# Side-chain changes in a minibinder against cytidylate kinase

The target was cytidylate kinase from Prevotellaceae, an enzyme that phosphorylates CMP to make CDP.

Target sequence: MNTSNIIITVGRQLGSGGREIATLLAQRLGYKMYDSELLNLAAKESGLCERLFERNDEQKAFSKSFFRYNLPLIGGEHGMFQNELSQDTLFKFQSEAIIKAAEANHCVFVGRCADYILRDAPHLLSLFVTANVEERIQRVMQRLQCDEKKAATIVREGDERRAAYYEFYTGKAWGLGSSYDLCVNSSVLGIADTADILCQFIKAKFSKPCDE

The starting binder was a helical protein of 93 residues: GTKEAFIEILRQIISIYENNPDASAYNLVDMITMAAISYYILEGDKLSPEAREQLVELIFASLMALDDEERQEILLKRVIELAKRLIEQLERE

Predicted structure:
């Protein structure tokens, strides 16, 4: 893979703010984030959303909620599928799309083993975002309007699913410090300040004369 | 090519849906979502307006199904219908 584009990949624990950090990185650096492109598509195709929901009051509330915080599932990892041929073909198909996107623009990718798929890219930085478990549970409670026990289950099962997907395709340990170039705990500074520090790191890494 | 691979992926998922009543609705929706988004990235700017509109509709329908655990099986049925319609559209072009 031969490209001068800067590629940032973001692995993350569920509820860590990793997706929010990825969004801030893309915005502040002027990089493409394909989750953000689907939000732009949704805005352009708002009439399509109404047709899908069949025009009720729940449609309006759901559409706002859907586009603000449920789109992390675009970068979500599905569970292992029993038909191995379909899984291999889908993974290869997704890999081609990720490679094409990375060749076209500076990019931020969330999940989907993008760090592995793009491992040969000359300007790749792989990040992993963690946060204190209590904070992750609280964030899920607020986002999904559920109690603490339900949120804790969602966090645990979501992380297990992400770990299984990542480890199956990459052979690397999900969330382990040595699997990534930089791991950060967003609970230390909060989402916005963590994103600011990461932007400074990215600019420093890719602006050095010896690295150009 | 890329169109044929996308159609084949969708056909395999539809076949699993039709032949395996115990298959996870979440997994089927997730696979369709990822295939459709991937195809949009690969070929979206080359599609006819009709194919692109149907692909966008499939993407949004599958995202809604992925988010709605309670209605997921019903929403999956709609997603499958949209996937079949898109296959027909792509094969005509």
């Amino acid at each position: 893979m031969n490209t001068s584009n800067i590629i940032i990949t973001v692995g993350r624990q569920l509820g860590s703010g990793g997706r929010e950090i990825a969004t801030l990185l893309a915005q502040r650096l002027g990089y493409k984030m394909y989750d953000s492109e689907l939000l732009n598509l949704a805005a352009k195709e708002s009439g399509l959303c109404e047709r899908l929901f069949e025009r009720n009051d729940e449609q309006k509330a759901f559409s706002k909620s859907f586009f603000r915080y449920n789109l992390p599932l675009i970068g979500g990892e599905h569970g292992m599928f029993q038909n191995e041929l379909s899984q291999d073909t889908l993974f290869k198909f997704q890999s081609e799309a990720i490679i094409k996107a990375a060749e076209a623009n500076h990019c931020v990718f969330v999940g989907r083993c993008a760090d592995y798929i793009l491992r040969d890219a000359p300007h790749l930085l792989s990040l992993f975002v963690t946060a204190n478990v209590e904070e992750r549970i609280q964030r899920v409670m607020q986002r999904l309007q559920c109690d603490e026990k339900k949120a804790a289950t969602i966090v645990r099962e979501g992380d297990e699913r992400r770990a299984a997907y990542y480890e199956f395709y990459t052979g690397k340990a999900w969330g382990l410090g040595s699997s990534y170039d930089l791991c950060v705990n967003s609970s230390v500074l909060g989402i916005a300040d963590t994103a600011d520090i990461l932007c400074q790191f990215i600019k420093a890494k890719f602006s050095k004369p010896c690295d150009e | 090519g890329t169109k044929e691979a996308f159609i084949e992926i969708l056909r395999q998922i539809i076949s699993i849906y039709e032949n395996n009543p115990d298959a996870s609705a979440y997994n089927l929706v997730d696979m369709i979502t990822m295939a459709a988004i991937s195809y949009y990235i690969l070929e979206g700017d080359k599609l006819s307006p009709e194919a692109r509109e149907q692909l966008v509709e499939l993407i949004f329908a599958s995202l809604m199904a992925l988010d709605d655990e309670e209605r997921q099986e019903i929403l999956l049925k709609r997603v499958i219908e949209l996937a079949k319609r898109l296959i027909e559209q792509l094969e005509r072009e």

The site on the target was largely helical and hydrophobic. Binder helices 1 and 2 gathered around target Phe93, with further contacts to target Phe81 and Leu90, and binder Asp30 formed a salt bridge with target Arg112. Binder helix 3 lay along target Leu41, Leu48, Leu52 and Phe62.

All structures and changes in binding described here were computed, not measured. Each trial made a mutation in the incumbent, the best design up to that point.

## Trial 1: I16V

Binder Ile16, in helix 1, rested against target Phe81 and Asn83. Compared with the starting design, I16V was predicted to be equivalent, and it was not kept. Valine, shorter by one carbon, only grazed Asn83, while contacts along binder helix 3 shifted a little. The lost packing probably contributed little.

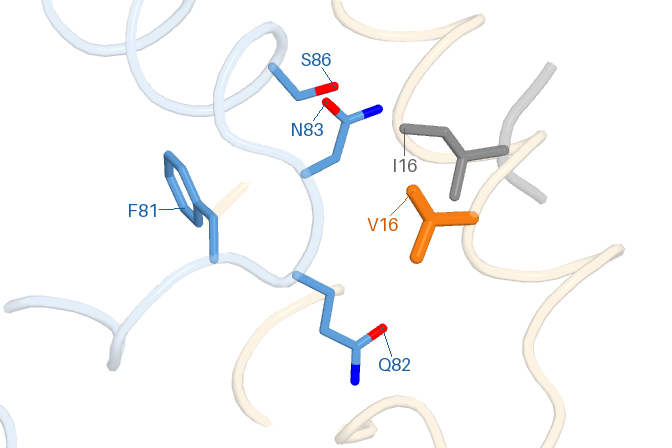
I16V near target Phe81 and Asn83, with the old side chain in gray, the new one in orange and target residues in blue. The close-ups each come from a single predicted structure, whose polar contacts are dashed; the text follows the consensus of the predictions, so the two can differ.

## Trial 2: T2W

Binder Thr2, at the start of helix 1, touched target Phe93. The T2W variant was predicted to bind about as well, so the incumbent stayed. Tryptophan kept that contact and also reached target Glu96. A large ring at the end of a helix may remain too exposed to add much.

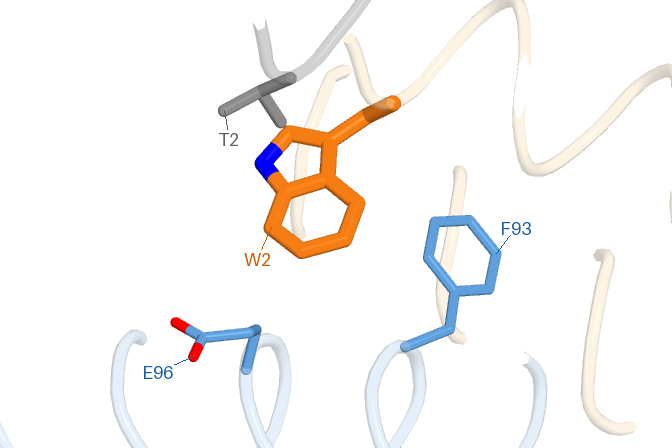
T2W beside target Phe93 and Glu96.

## Trial 3: V56E

Binder Val56, in helix 3, sat against target Leu41 and Leu48. Our calculations indicated that V56E disfavored complex formation, and it was dropped. The variant could not be placed reliably on the target. A likely cause was the cost of stripping water from a carboxylate between two leucines.

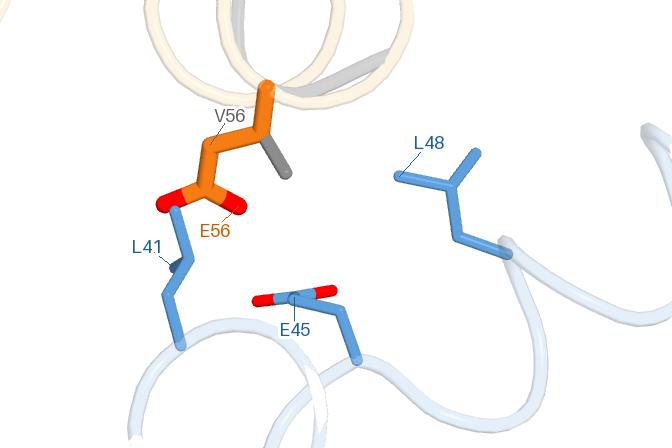
V56E laid onto the incumbent's pose, with target Leu41, Glu45 and Leu48.

## Trial 4: M31V

Binder Met31, in helix 2, contacted target Phe81 and Leu90. When M31V was evaluated for binding, the prediction was unfavorable, and methionine stayed. No dependable arrangement of the complex emerged. Valine is shorter and branches at its beta carbon, so it probably could not reach across this hydrophobic patch as flexible methionine had.

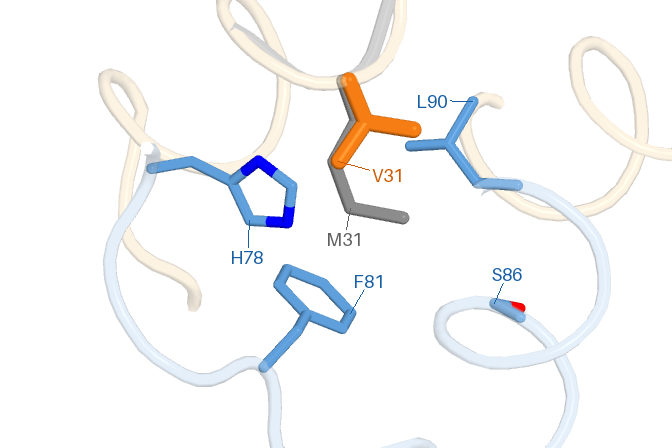
M31V superimposed on the incumbent's pose, near target Phe81 and Leu90.

## Trial 5: L42A

Binder Leu42, in helix 2, touched target Phe93, Glu96, Ala97 and Lys100, and its backbone hydrogen-bonded to Lys100. Against the incumbent, L42A was computed to be equivalent and was not adopted. The binder took a different pose, however, with Ala42 against target Ser63 and Lys64. The tie therefore said little about whether leucine was dispensable in the original arrangement.

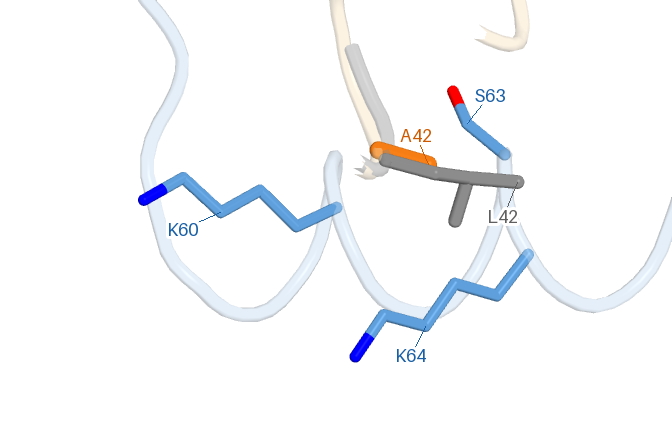
L42A near target Ser63 and Lys64, with the old binder laid onto the new pose.

## Trial 6: I9H

Binder Ile9, in helix 1, lay against target Thr89 and Phe93. The I9H variant was expected to bind about as well, leaving the incumbent in place. The pose changed again: His9 met target Phe66, Phe67 and Leu71 and hydrogen-bonded to the backbone of target Tyr69. The new contacts may have offset those given up.

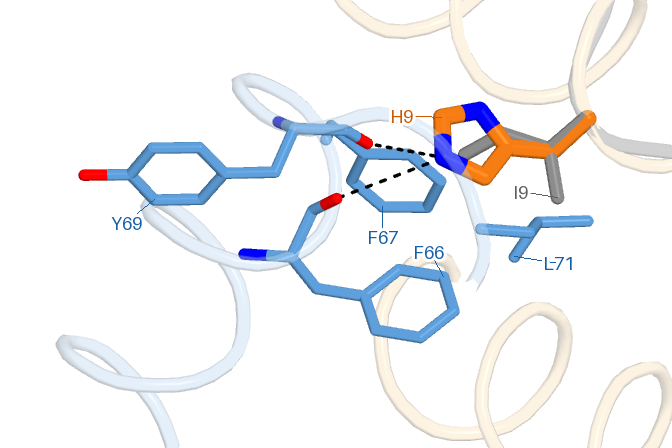
I9H among target Phe66, Phe67, Tyr69 and Leu71, with the old binder laid onto the new pose.

## Trial 7: F60R

Binder Phe60, in helix 3, leaned on target Leu52. The calculations indicated that F60R made complex formation less favorable, so phenylalanine was retained. The variant's position on the target was uncertain. Exchanging an aromatic ring for a charged group plausibly suited this leucine-rich surface poorly, much as with V56E.

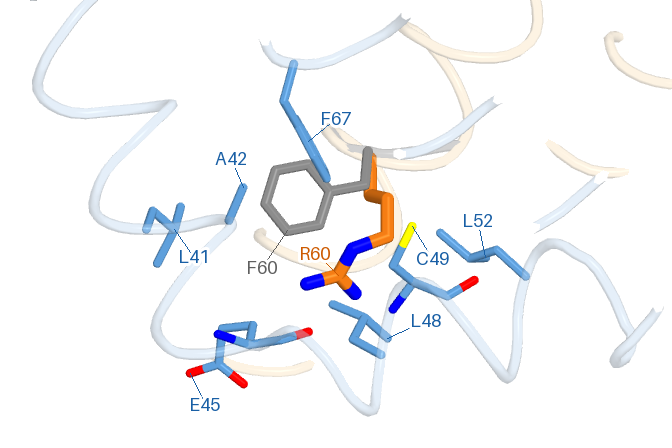
F60R laid onto the incumbent's pose, with target Leu41, Leu48 and Leu52.

## Trial 8: N27W

Binder Asn27, in helix 2, touched target Phe81. The predicted effect of N27W on binding was unfavorable, and the mutation was discarded. There was no trustworthy pose from which to read contacts. Tryptophan may have been too bulky to fit beside the target loop carrying Phe81.

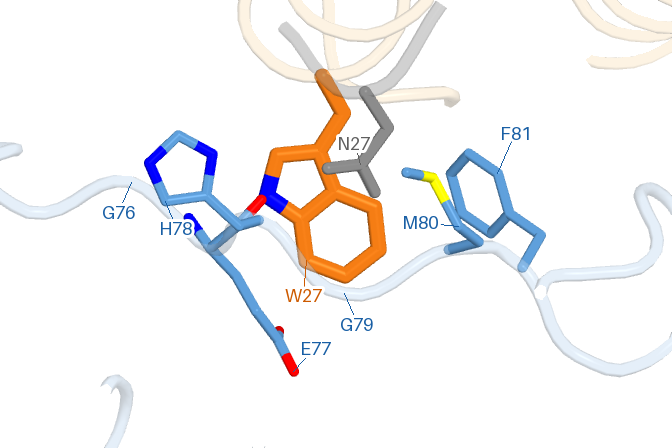
N27W beside target residues Gly76 through Phe81.

## Trial 9: L42V

This mutation shortened binder Leu42, the helix 2 residue lying against target Phe93, Glu96, Ala97 and Lys100. L42V came out level with the incumbent in the predictions and was not kept. Like alanine, valine ended up against target Ser63 and Lys64 in a different pose, suggesting that leucine helped specify the original one.

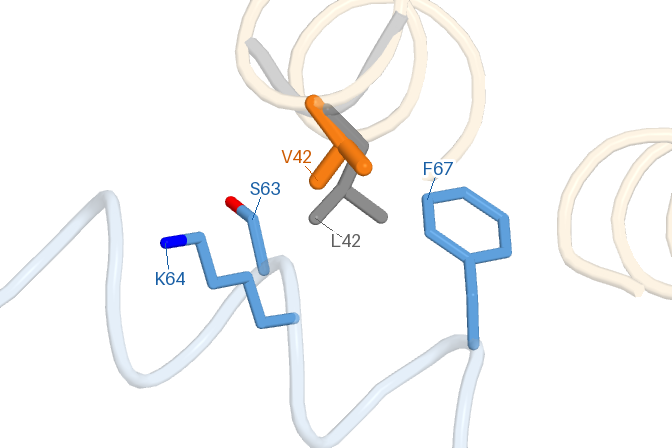
L42V near target Ser63, Lys64 and Phe67, with the old binder laid onto the new pose.

## Trial 10: S38T

Binder Ser38, in helix 2, sat against target Phe93. The S38T variant was predicted to bind worse, so serine stayed. The modelling found no convincing placement. Threonine keeps the hydroxyl but adds a methyl group close to the backbone, which may have crowded the target's ring.

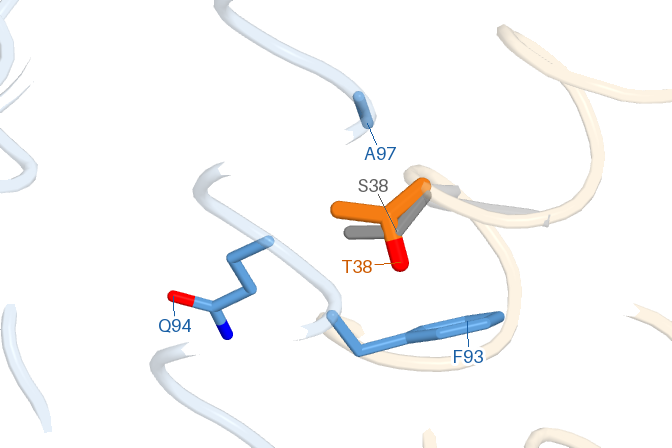
S38T superimposed on the incumbent's pose, with target Phe93, Gln94 and Ala97.

## Trial 11: N27G

This mutation removed the side chain of binder Asn27, in helix 2, which had contacted target Phe81. Our calculations indicated that N27G was neutral toward complex formation, and the starting design remained the incumbent. Glycine scarcely brushed Phe81, while binder Phe60 picked up target Cys49 and Phe66. Together with N27W, this suggested that the position tolerated losing bulk more readily than gaining it.

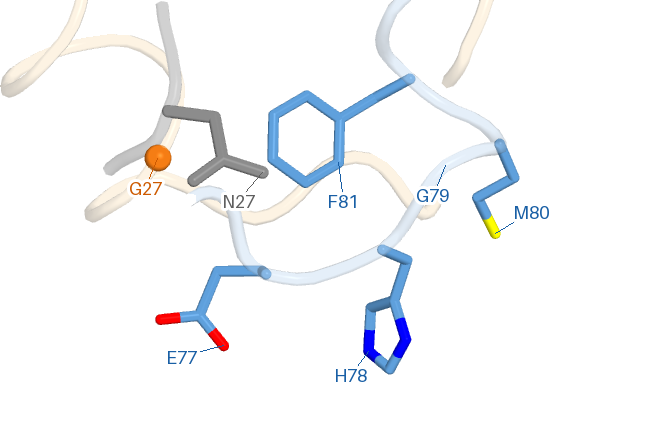
N27G beside target residues Glu77 through Phe81.

## Trial 12: M34T

Binder Met34, in helix 2, rested on target Gln94 and Arg112. M34T was evaluated for binding, and the prediction was favorable, making this variant the incumbent. Threonine kept both contacts, added target Leu90 and hydrogen-bonded to Arg112. Binder Phe60 also gained target Phe66. Threonine probably suited this mixed surface because it offered a methyl group for packing and a hydroxyl for the arginine.

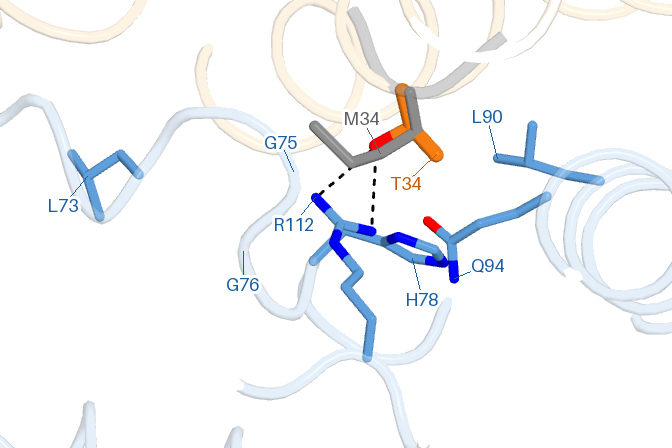
M34T with target Leu90, Gln94 and Arg112.

## Trial 13: S38Q

With M34T carried forward, binder Ser38 in helix 2 still touched target Phe93. Relative to this incumbent, S38Q was predicted to be equivalent and was not adopted. In a different pose, glutamine contacted target Phe62, Ser63, Phe66, Phe67 and Leu85, with a hydrogen bond to Ser63. Neither larger replacement for serine had preserved the original pose, consistent with limited room there.

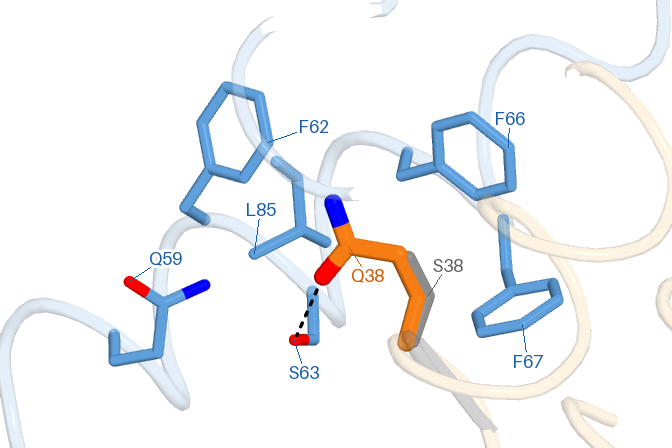
S38Q near target Phe62, Ser63 and Phe66, with the old binder laid onto the new pose.

## Trial 14: T34E

Binder Thr34, in helix 2, touched target Leu90 and Gln94 and hydrogen-bonded to target Arg112. The T34E variant was expected to bind worse, and threonine was retained. Although glutamate can pair with arginine, the binder moved, leaving Glu34 against target Phe66 and Asn83. With binder Asp30 already serving Arg112, another acid may have been hard to accommodate.

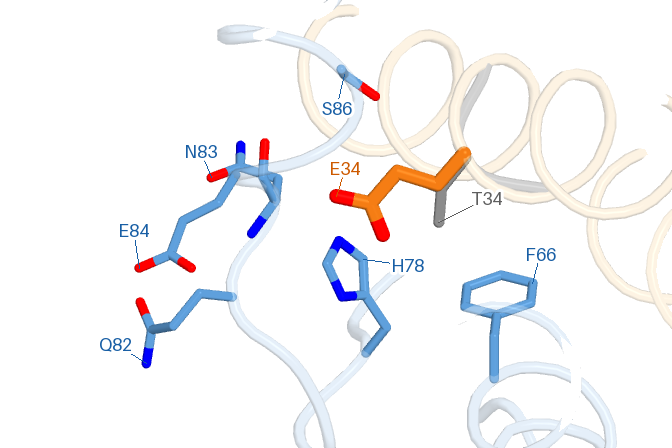
T34E near target Phe66 and Asn83, with the old binder laid onto the new pose.

## Trial 15: L42F

An aromatic ring replaced binder Leu42, which still lay in helix 2 against target Phe93, Glu96, Ala97 and Lys100. The calculations indicated that L42F disfavored complex formation, and it was set aside. Phenylalanine touched target Lys64 in an altered pose. Smaller and larger replacements had now all moved the binder, so leucine's shape seemed to matter, though the contacts did not explain why only this one fared worse.

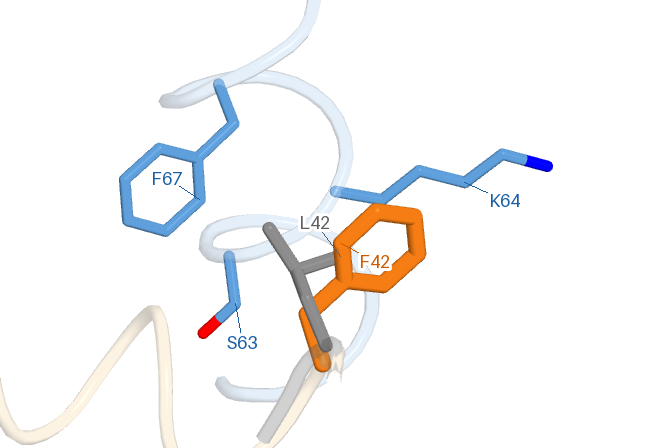
L42F near target Ser63, Lys64 and Phe67, with the old binder laid onto the new pose.

## Trial 16: E69L

Binder Glu69, in the loop between helices 3 and 4, had no consistent contact with the target. The predicted effect of E69L on binding was strongly favorable, and it joined M34T in the incumbent. Leucine settled against target Ile74 and Ile154, probably burying hydrophobic surface that a charged glutamate was ill suited to cover.

The changes spread beyond the loop. Binder Tyr26 gained packing against target Arg161 and a hydrogen bond to the backbone of target Glu77, and binder Asp30 gained one to the backbone of target Gly76. Meanwhile, binder Leu28 lost target Phe81, binder Leu63 lost target Phe66, and binder Asp67 lost a hydrogen bond to target Ser65. Some of the large gain may have come from this wider adjustment.

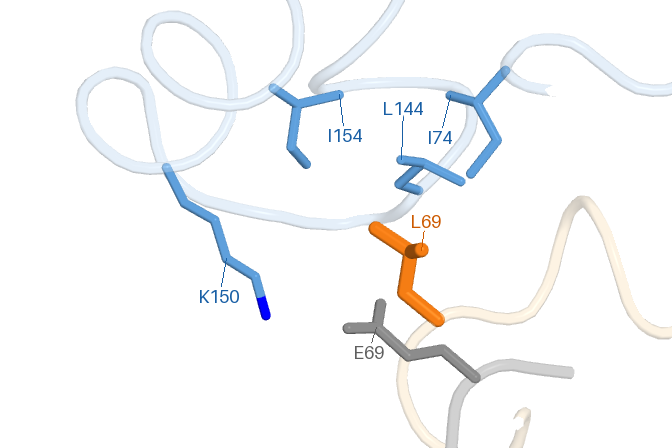
E69L with target Ile74, Leu144, Lys150 and Ile154.

## Trial 17: L75F

Binder Leu75, in helix 4, made no lasting contact with the target. Set against the incumbent, L75F was predicted to be better and was kept. Phenylalanine reached target Phe53 and Phe62, likely because its larger ring spanned a gap that leucine could not. Binder Glu57 and Phe60 also gained contact with target Leu48, and Glu57 formed a salt bridge with target Arg51.

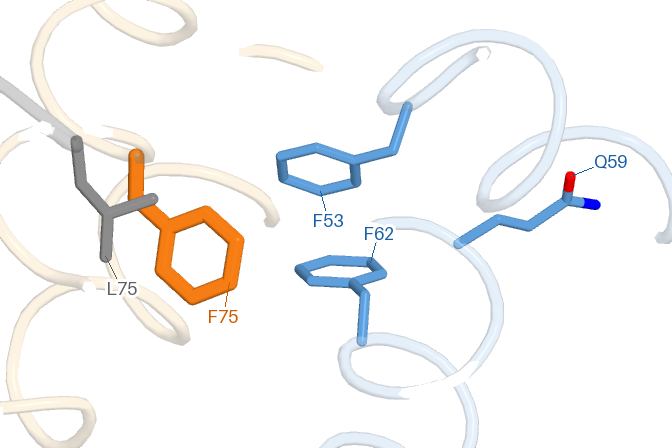
L75F with target Phe53, Gln59 and Phe62.

## The resulting design

The best design overall carried M34T, E69L and L75F. It was predicted to bind far better than the start, and its interface was modelled with confidence.

Final sequence: GTKEAFIEILRQIISIYENNPDASAYNLVDMITTAAISYYILEGDKLSPEAREQLVELIFASLMALDDLERQEIFLKRVIELAKRLIEQLERE

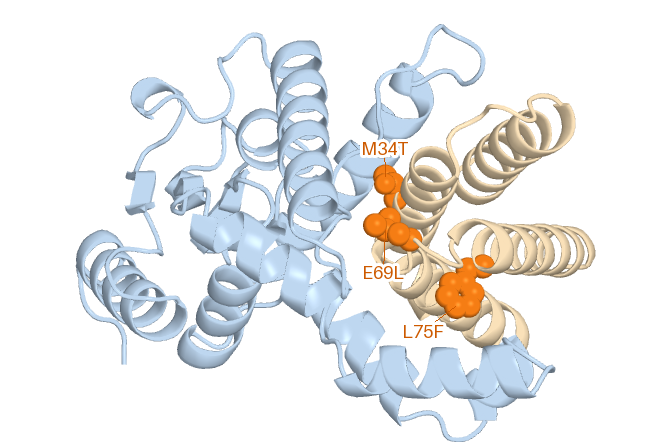
The whole final complex, with the target in pale blue, the binder in pale orange and the side chains changed by M34T, E69L and L75F as orange spheres.

## What this target wants from a binder

The predictions favored broad hydrophobic coverage with well-placed polar partners. The largest gain came with leucine at binder position 69, against target Ile74 and Ile154. An aromatic ring at binder position 75 extended the coverage to target Phe53 and Phe62. Near target Arg112, the preferred combination was binder Asp30 for the salt bridge and a small, neutral hydrogen-bonding residue, threonine, at position 34.

The modelled interface also rested on a long nonpolar side chain at binder position 31, facing target Phe81 and Leu90, and on nonpolar residues at binder positions 56 and 60, facing the target's leucines. Around target Phe93, binder Ile9, Ser38 and Leu42 appeared to hold the pose, since even replacements that tied moved the binder. Binder positions 2 and 16 tolerated the mutations tried without benefit.

The predictions argued against charge at binder positions 56 and 60, glutamate at 34, large rings at 27 and 42, a short branched side chain at 31 and added branching at 38.